# Redesigning a minibinder against an MntA family antitoxin

The binder covered a largely helical surface of its target, a type VII toxin-antitoxin system MntA family adenylyltransferase antitoxin from Thermodesulfovibrio sp. This surface ran along the C-terminal helices and took in the edge of neighboring strands. All structures and binding effects described here are computed estimates, not measurements.

Target sequence: MEKLRFYKISESQRERLLSILKKELYEDPNVILAYVFGSFIDRETEKFRDIDIALYLRDRFQSEKFLDYSLQLAVELESEIKKYPIDIVILNDAPLSLSFQATQGILLFCKDENLWIDFVTKVWSLYQDYEITSRTVLADMLEKHD

Starting binder, a 77-residue design with four helices: SNKKGRKKLLKIVEALPDMNLEQRKKALEELLSEWQSETDDPDVASTIQKFKNKLKKTKTFGEVHGVMDLSIQLLYQ

Predicted structure:
Amino acid sequence: MEKLRFYKISESQRERLLSILKKELYEDPNVILAYVFGSFIDRETEKFRDIDIALYLRDRFQSEKFLDYSLQLAVELESEIKKYPIDIVILNDAPLSLSFQATQGILLFCKDENLWIDFVTKVWSLYQDYEITSRTVLADMLEKHD
Amino acid sequence: SNKKGRKKLLKIVEALPDMNLEQRKKALEELLSEWQSETDDPDVASTIQKFKNKLKKTKTFGEVHGVMDLSIQLLYQ
């Protein structure tokens, strides 16, 4: 049985990391939306294995290049942060469940609001859950950032 | 402020099982209009107008809930 590796950081360290990620990703002209999600930003969980980042890329970026781009960018970001693994999801072709998880995260920035609005509403439209699940997700989002 | 806006949106969310599509759209539209009238930030007001425009075109519960998600994201910006 393999041992799981977890990290812990203070709230001030988390905010500093979010600021670095926002700056570095904003300067990349290919990135239109950037989210951080998963256990790194979950206030009820003090542990995380990696920093999950979701990106929506500019239209002219070809899908067959997404994997190489995401791996290269993760290496560059890890070089800036030094300590924590980064996992990058490209929202343009992500599985629906990962896209839905990303919309529950922290939006670092948005360069195209109409694209952002259409993306989030499309993901919710396609993610067909029962009423109770949708209510729970939205309520948790409202309480999580408190 | 954000705390009052958060509480009002939470009340809408808690009541979702009791509302049909048009009731959900109307409740959210009214809340967004209130937020829009209360902000002095023209960028925030413009973003809210885009949410209201999208809300008018929504045809499903999922689409309306997506606008609720967007509204939550705006609160925490």

Binder helices 1 and 4 lay against target L138 and L142, while helices 3 and 4 met target W116 and I117. Each step was compared with the parent sequence, the best design up to that point. All mutations are in the binder.

## Step 1: F51N

F51N, in helix 3, was predicted to bind much more weakly. The phenylalanine had rested against target W116 and I117, and with asparagine no reliable binding arrangement emerged. A small polar amide is probably a poor cover for these hydrophobic side chains.

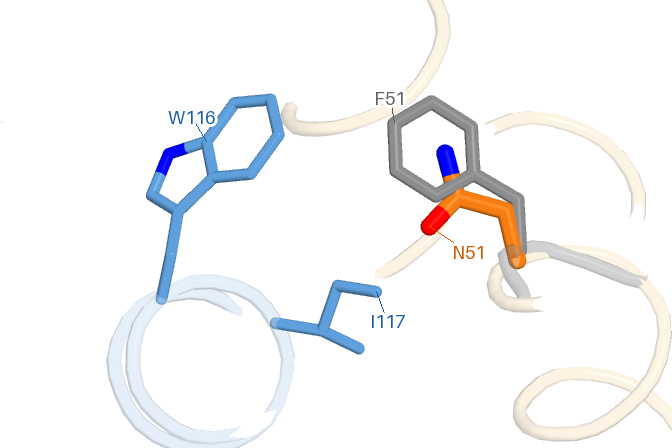
F51N overlaid on the parent's pose by target W116 and I117, with the old side chain gray, the new one orange and target residues blue. Dashes in these pictures mark polar contacts in a single prediction; the discussion ignores those that don't recur across predictions.

## Step 2: K50N/G62A/L70A

K50N/G62A/L70A was computed to be strongly unfavorable, and its placement was uncertain. In helix 3, K50 had formed a salt bridge with target E113. In helix 4, G62 had grazed target W124 and S125, and L70 had contacted W116, I117 and V120. Losing the charge or the leucine's bulk could explain the result, but the effects were not separated.

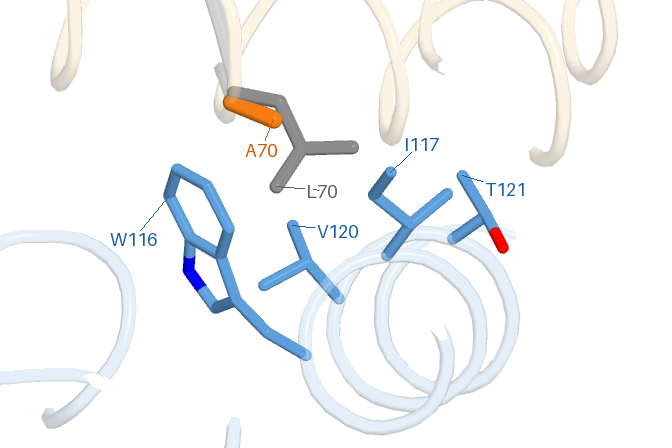
L70A overlaid on the parent's pose, with target W116, I117, V120 and T121.

## Step 3: I72V

I72V, in helix 4, was predicted to destabilize the complex. Isoleucine had reached target L138, M141 and L142, whereas valine, one carbon smaller, made no consistent contact. Binder D69 also lost its hydrogen bond to target T103. Valine was apparently too short for this hydrophobic patch.

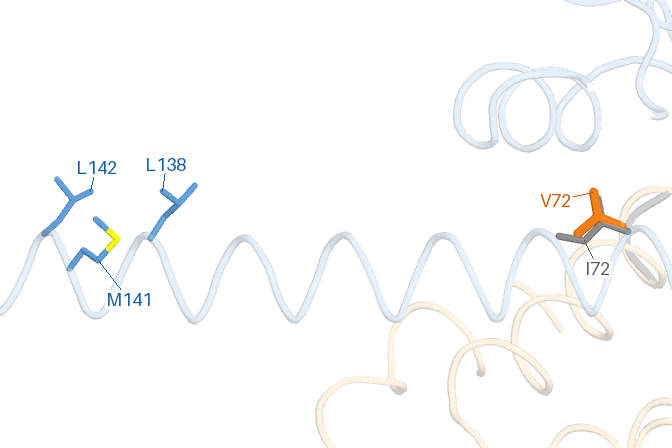
I72V beside target L138, M141 and L142.

## Step 4: L10A/R24E/Q73H

L10A/R24E/Q73H left predicted binding about the same, and the parent sequence was retained. Alanine in helix 1 gave up contact with target A139 and L142, and the charge reversal in helix 2 removed a salt bridge to E131. In helix 4, H73 lost glutamine's hydrogen bonds to target Y35 and W116 but added contact with L107 and a bond to the G105 backbone. The lost interactions were either dispensable or offset.

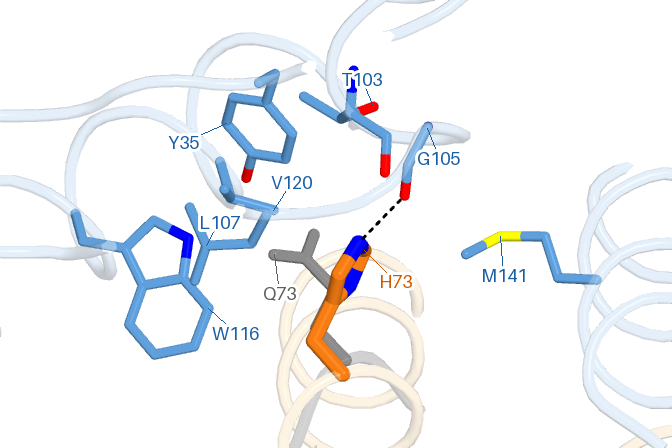
Q73H among target Y35, T103, G105, L107 and W116.

## Step 5: G66H

With G66H, in helix 4, the binder was predicted to bind far more weakly and had no dependable pose. Glycine had lightly touched target V120, T121 and W124. Its lack of a side chain probably let the helices approach closely, leaving no room for an imidazole ring.

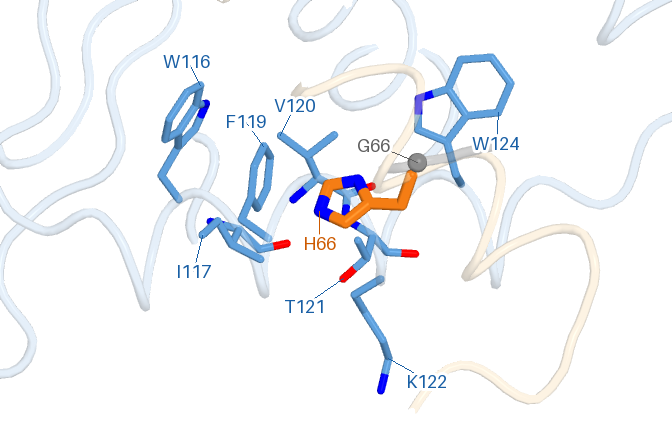
G66H overlaid on the parent's pose near target V120, T121 and W124.

## Step 6: D69A

D69A, in helix 4, was predicted to stabilize the complex and was carried forward. Aspartate had hydrogen-bonded to target T103 and W124 while lying against V120 and M141. Alanine touched only W124, although binder R6, L16 and T47 gained interactions elsewhere. Burying a carboxylate among hydrophobic groups may have cost more than its hydrogen bonds repaid.

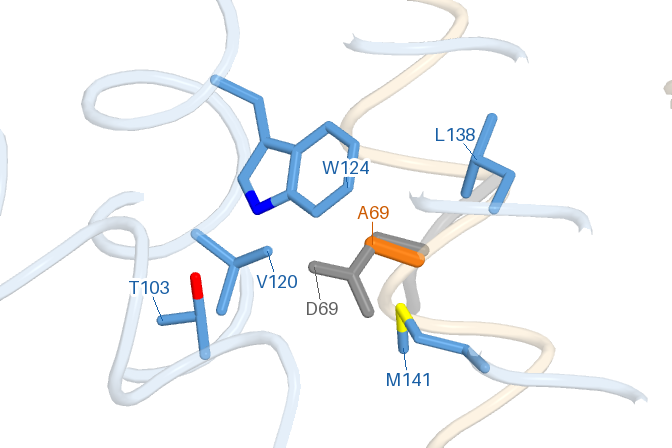
D69A with target T103, V120, W124, L138 and M141.

## Step 7: L70Y

L70Y was computed to be highly unfavorable. Leucine had fitted against target W116, I117 and V120, but the tyrosine variant could not be placed with confidence. A larger, rigid ring with a polar tip presumably did not suit that space.

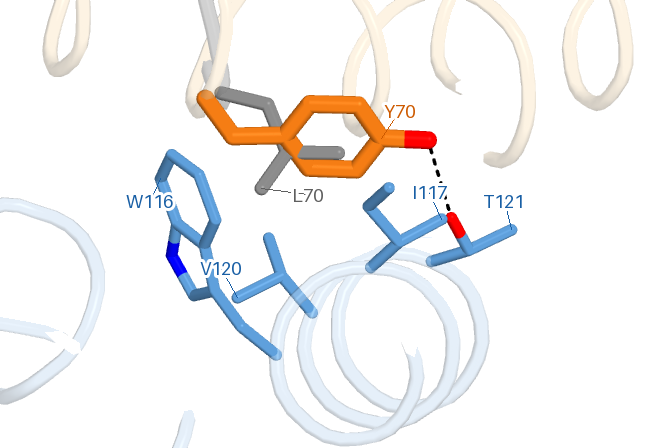
L70Y near target W116, I117, V120 and T121.

## Step 8: A69W

A69W was predicted to destabilize the complex severely. Tryptophan kept alanine's contact with target W124, reached Q104, V137, L138 and M141, and hydrogen-bonded to the T103 backbone. However, binder R6 lost its interactions with target L142 and D146, and binder E14 came close to the like-charged target E143. The bulky ring probably shifted the binder, at a cost its added contacts could not cover.

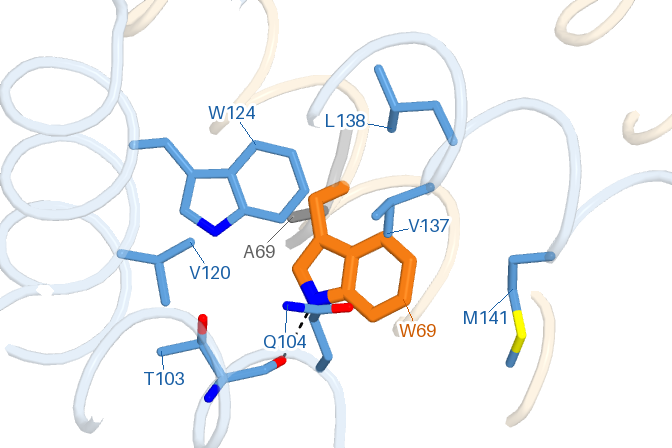
A69W among target T103, Q104, W124, V137, L138 and M141.

## Step 9: L75W

L75W, in helix 4, was computed to be roughly neutral and was not kept. Leucine had only brushed target L142, and tryptophan found no lasting contact. This peripheral position apparently had little use for extra bulk.

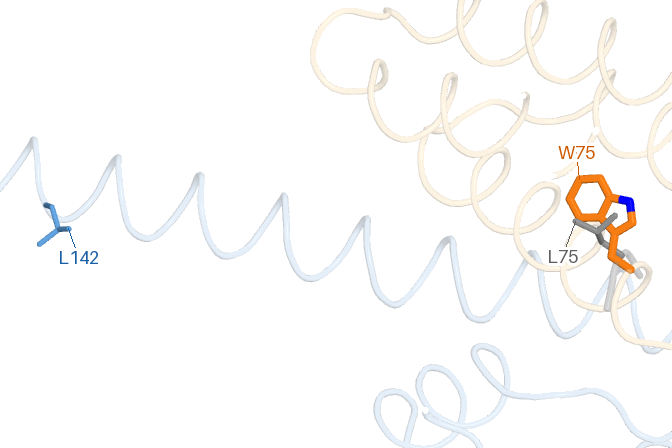
L75W near target L142.

## Step 10: F61K

The F61K variant, altered in helix 4, was predicted to bind more tightly and became the parent sequence. Phenylalanine had leaned against target E131, whereas lysine made only slight contact. A positive charge should suit an acidic neighbor better than an aromatic ring does, though no salt bridge was evident at this step.

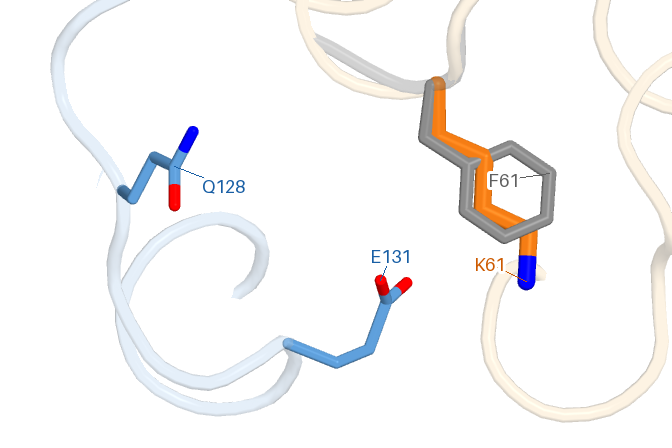
F61K with target Q128 and E131.

## Step 11: Q73H

Q73H, now alone and in a newer parent sequence than in step 4, was computed to be unfavorable. Histidine preserved the hydrogen bonds to target Y35 and the T103 backbone and lay against L107 and W116. The hydrogen bond to W116 disappeared, as did binder T47's contact with that residue. The ring may have fitted this partly polar site less well than an amide.

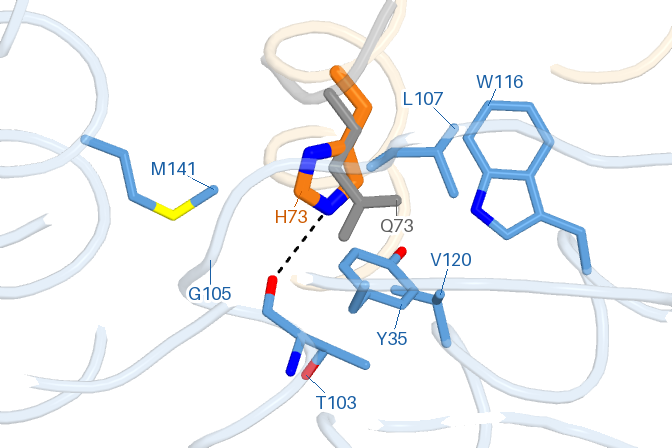
Q73H beside target Y35, T103, L107 and W116.

## Step 12: L9P/F51M/E63D

L9P/F51M/E63D was predicted to bind much more weakly. P9 still touched target L142, M51 still met W116 and I117, and D63 in helix 4 exchanged contact with T121 for a hydrogen bond to S125. Binder L16, T47 and K50 lost contacts. Proline may have distorted helix 1, or methionine may have replaced the ring poorly, but neither was tested alone.

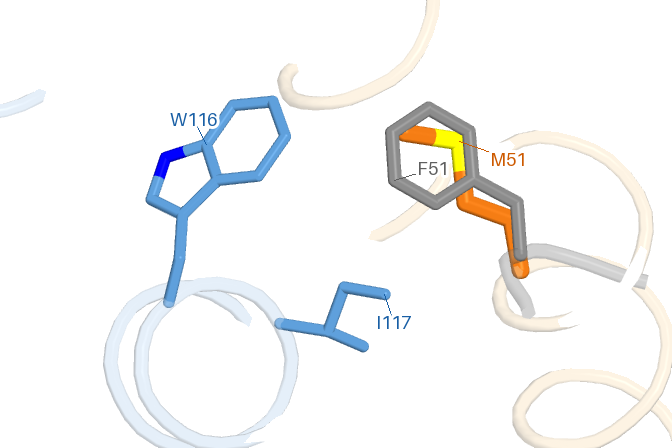
F51M against target W116 and I117.

## Step 13: G5F/V67I/Y76N

Predicted binding was essentially unchanged by G5F/V67I/Y76N, so the parent sequence stayed. Position 5 in helix 1 remained clear of the target, and position 67 in helix 4 still only skimmed target T121. Near the end of that helix, N76 kept tyrosine's contact with target H145 but lost its hydrogen bond to the M141 backbone. These positions seemed fairly tolerant.

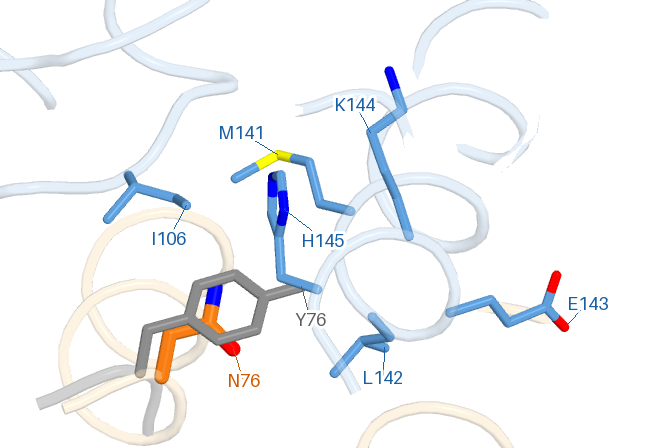
Y76N near target M141, L142 and H145.

## Step 14: K11P/Q73N/Y76N

K11P/Q73N/Y76N was predicted to stabilize the complex, and all three mutations were carried forward. Position 11 in helix 1 had no consistent target contact before or after. N73 kept the hydrogen bonds to target Y35 and the T103 backbone, and touched W116 instead of bonding to it. This time N76 retained the bond to the M141 backbone, and binder Q77 gained contact with target L107. Shorter side chains may have seated the end of helix 4 better, but the gain cannot be assigned to any one mutation.

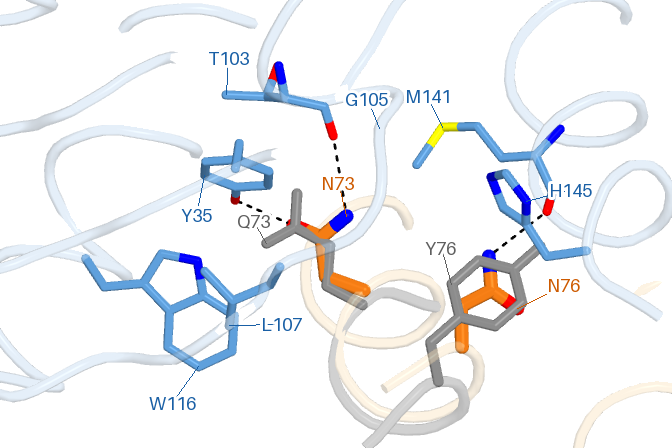
Q73N and Y76N with target Y35, T103, L107, W116, M141 and H145.

## Step 15: R6V/E63Q/I72P

R6V/E63Q/I72P was computed to be very unfavorable. Valine in helix 1 lost arginine's hydrogen bond to the target L142 backbone and its contact with D146, while Q63 only grazed T121 and S125. P72 no longer reached target L138 or L142, and binder N73 parted from target Y35. Proline probably disturbed helix 4, although the other mutations may have contributed.

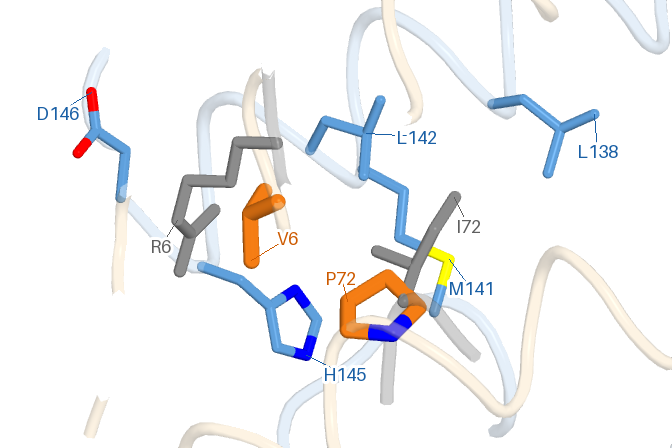
I72P and R6V with target L138, M141, L142, H145 and D146.

## Step 16: L10M

L10M was predicted to bind about as tightly as the parent sequence and was not adopted. Methionine maintained leucine's contacts with target A139 and L142 and extended to E143. Together with step 4, this suggested that position 10 was undemanding.

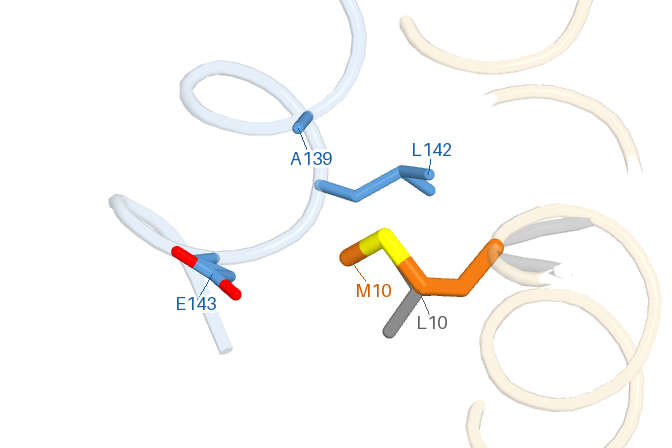
L10M beside target A139, L142 and E143.

## Step 17: F51W

F51W was predicted to destabilize the complex greatly. Tryptophan still met target W116 and I117, but binder K50 lost contact with I117 and binder E63 with T121. A new salt bridge from binder E14 to target R135 did not compensate. Considered with asparagine and methionine, this suggested that the site needed phenylalanine's size and shape as well as its hydrophobicity.

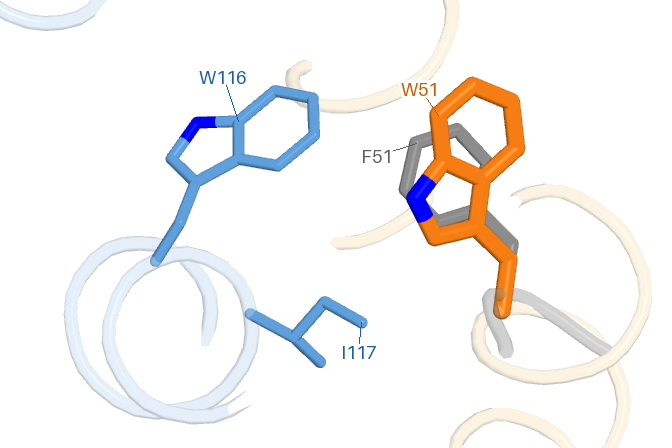
F51W against target W116 and I117.

## Step 18: R6I/G66M/N73R

R6I/G66M/N73R was predicted to bind far more weakly, with no trustworthy pose. It replaced the arginine that had bonded to the target L142 backbone, the glycine facing V120, T121 and W124, and the asparagine that had bonded to Y35 and T103. Crowding at position 66 would agree with step 5, but any of the mutations could have contributed.

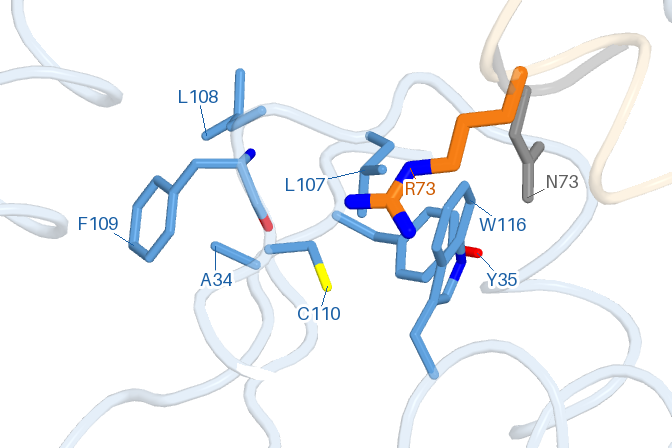
N73R overlaid on the parent's pose near target Y35, L107 and W116.

## What the target wants from a binder

The best design came from step 14 and carried K11P/F61K/D69A/Q73N/Y76N. It was predicted to bind much more tightly than the starting binder, with a confidently modelled interface.

Final sequence: SNKKGRKKLLPIVEALPDMNLEQRKKALEELLSEWQSETDDPDVASTIQKFKNKLKKTKTKGEVHGVMALSINLLNQ

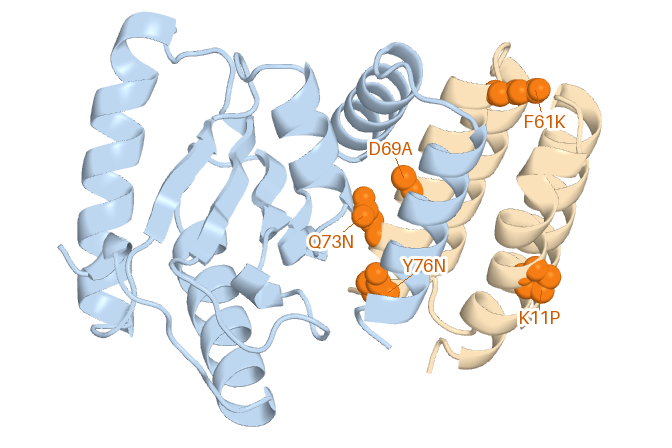
The final complex, with the target pale blue, the binder pale orange and side chains that differ from the start as orange spheres.

The predictions favored closely fitted hydrophobic side chains: binder F51 and L70 against target W116 and I117, and binder I72 against target L138, M141 and L142. Between these patches, facing target W124, they favored very small residues, with glycine at binder position 66 and alanine at 69.

Polar groups suited the margins. Lysine was preferred to phenylalanine at binder position 61, and in the final model it formed a salt bridge with target E131. An amide at binder position 73 served target Y35 and the T103 backbone. Binder K50 and K54 paired with target E113 and D118, and binder R6 with the L142 backbone, although their individual contributions were not isolated. Binder positions 10 and 75 tolerated change.

The predictions argued against larger rings at 51, 66, 69 and 70, a polar replacement for F51, a shorter side chain at 72 and a buried carboxylate at 69. On this surface, they favored fit over added contact.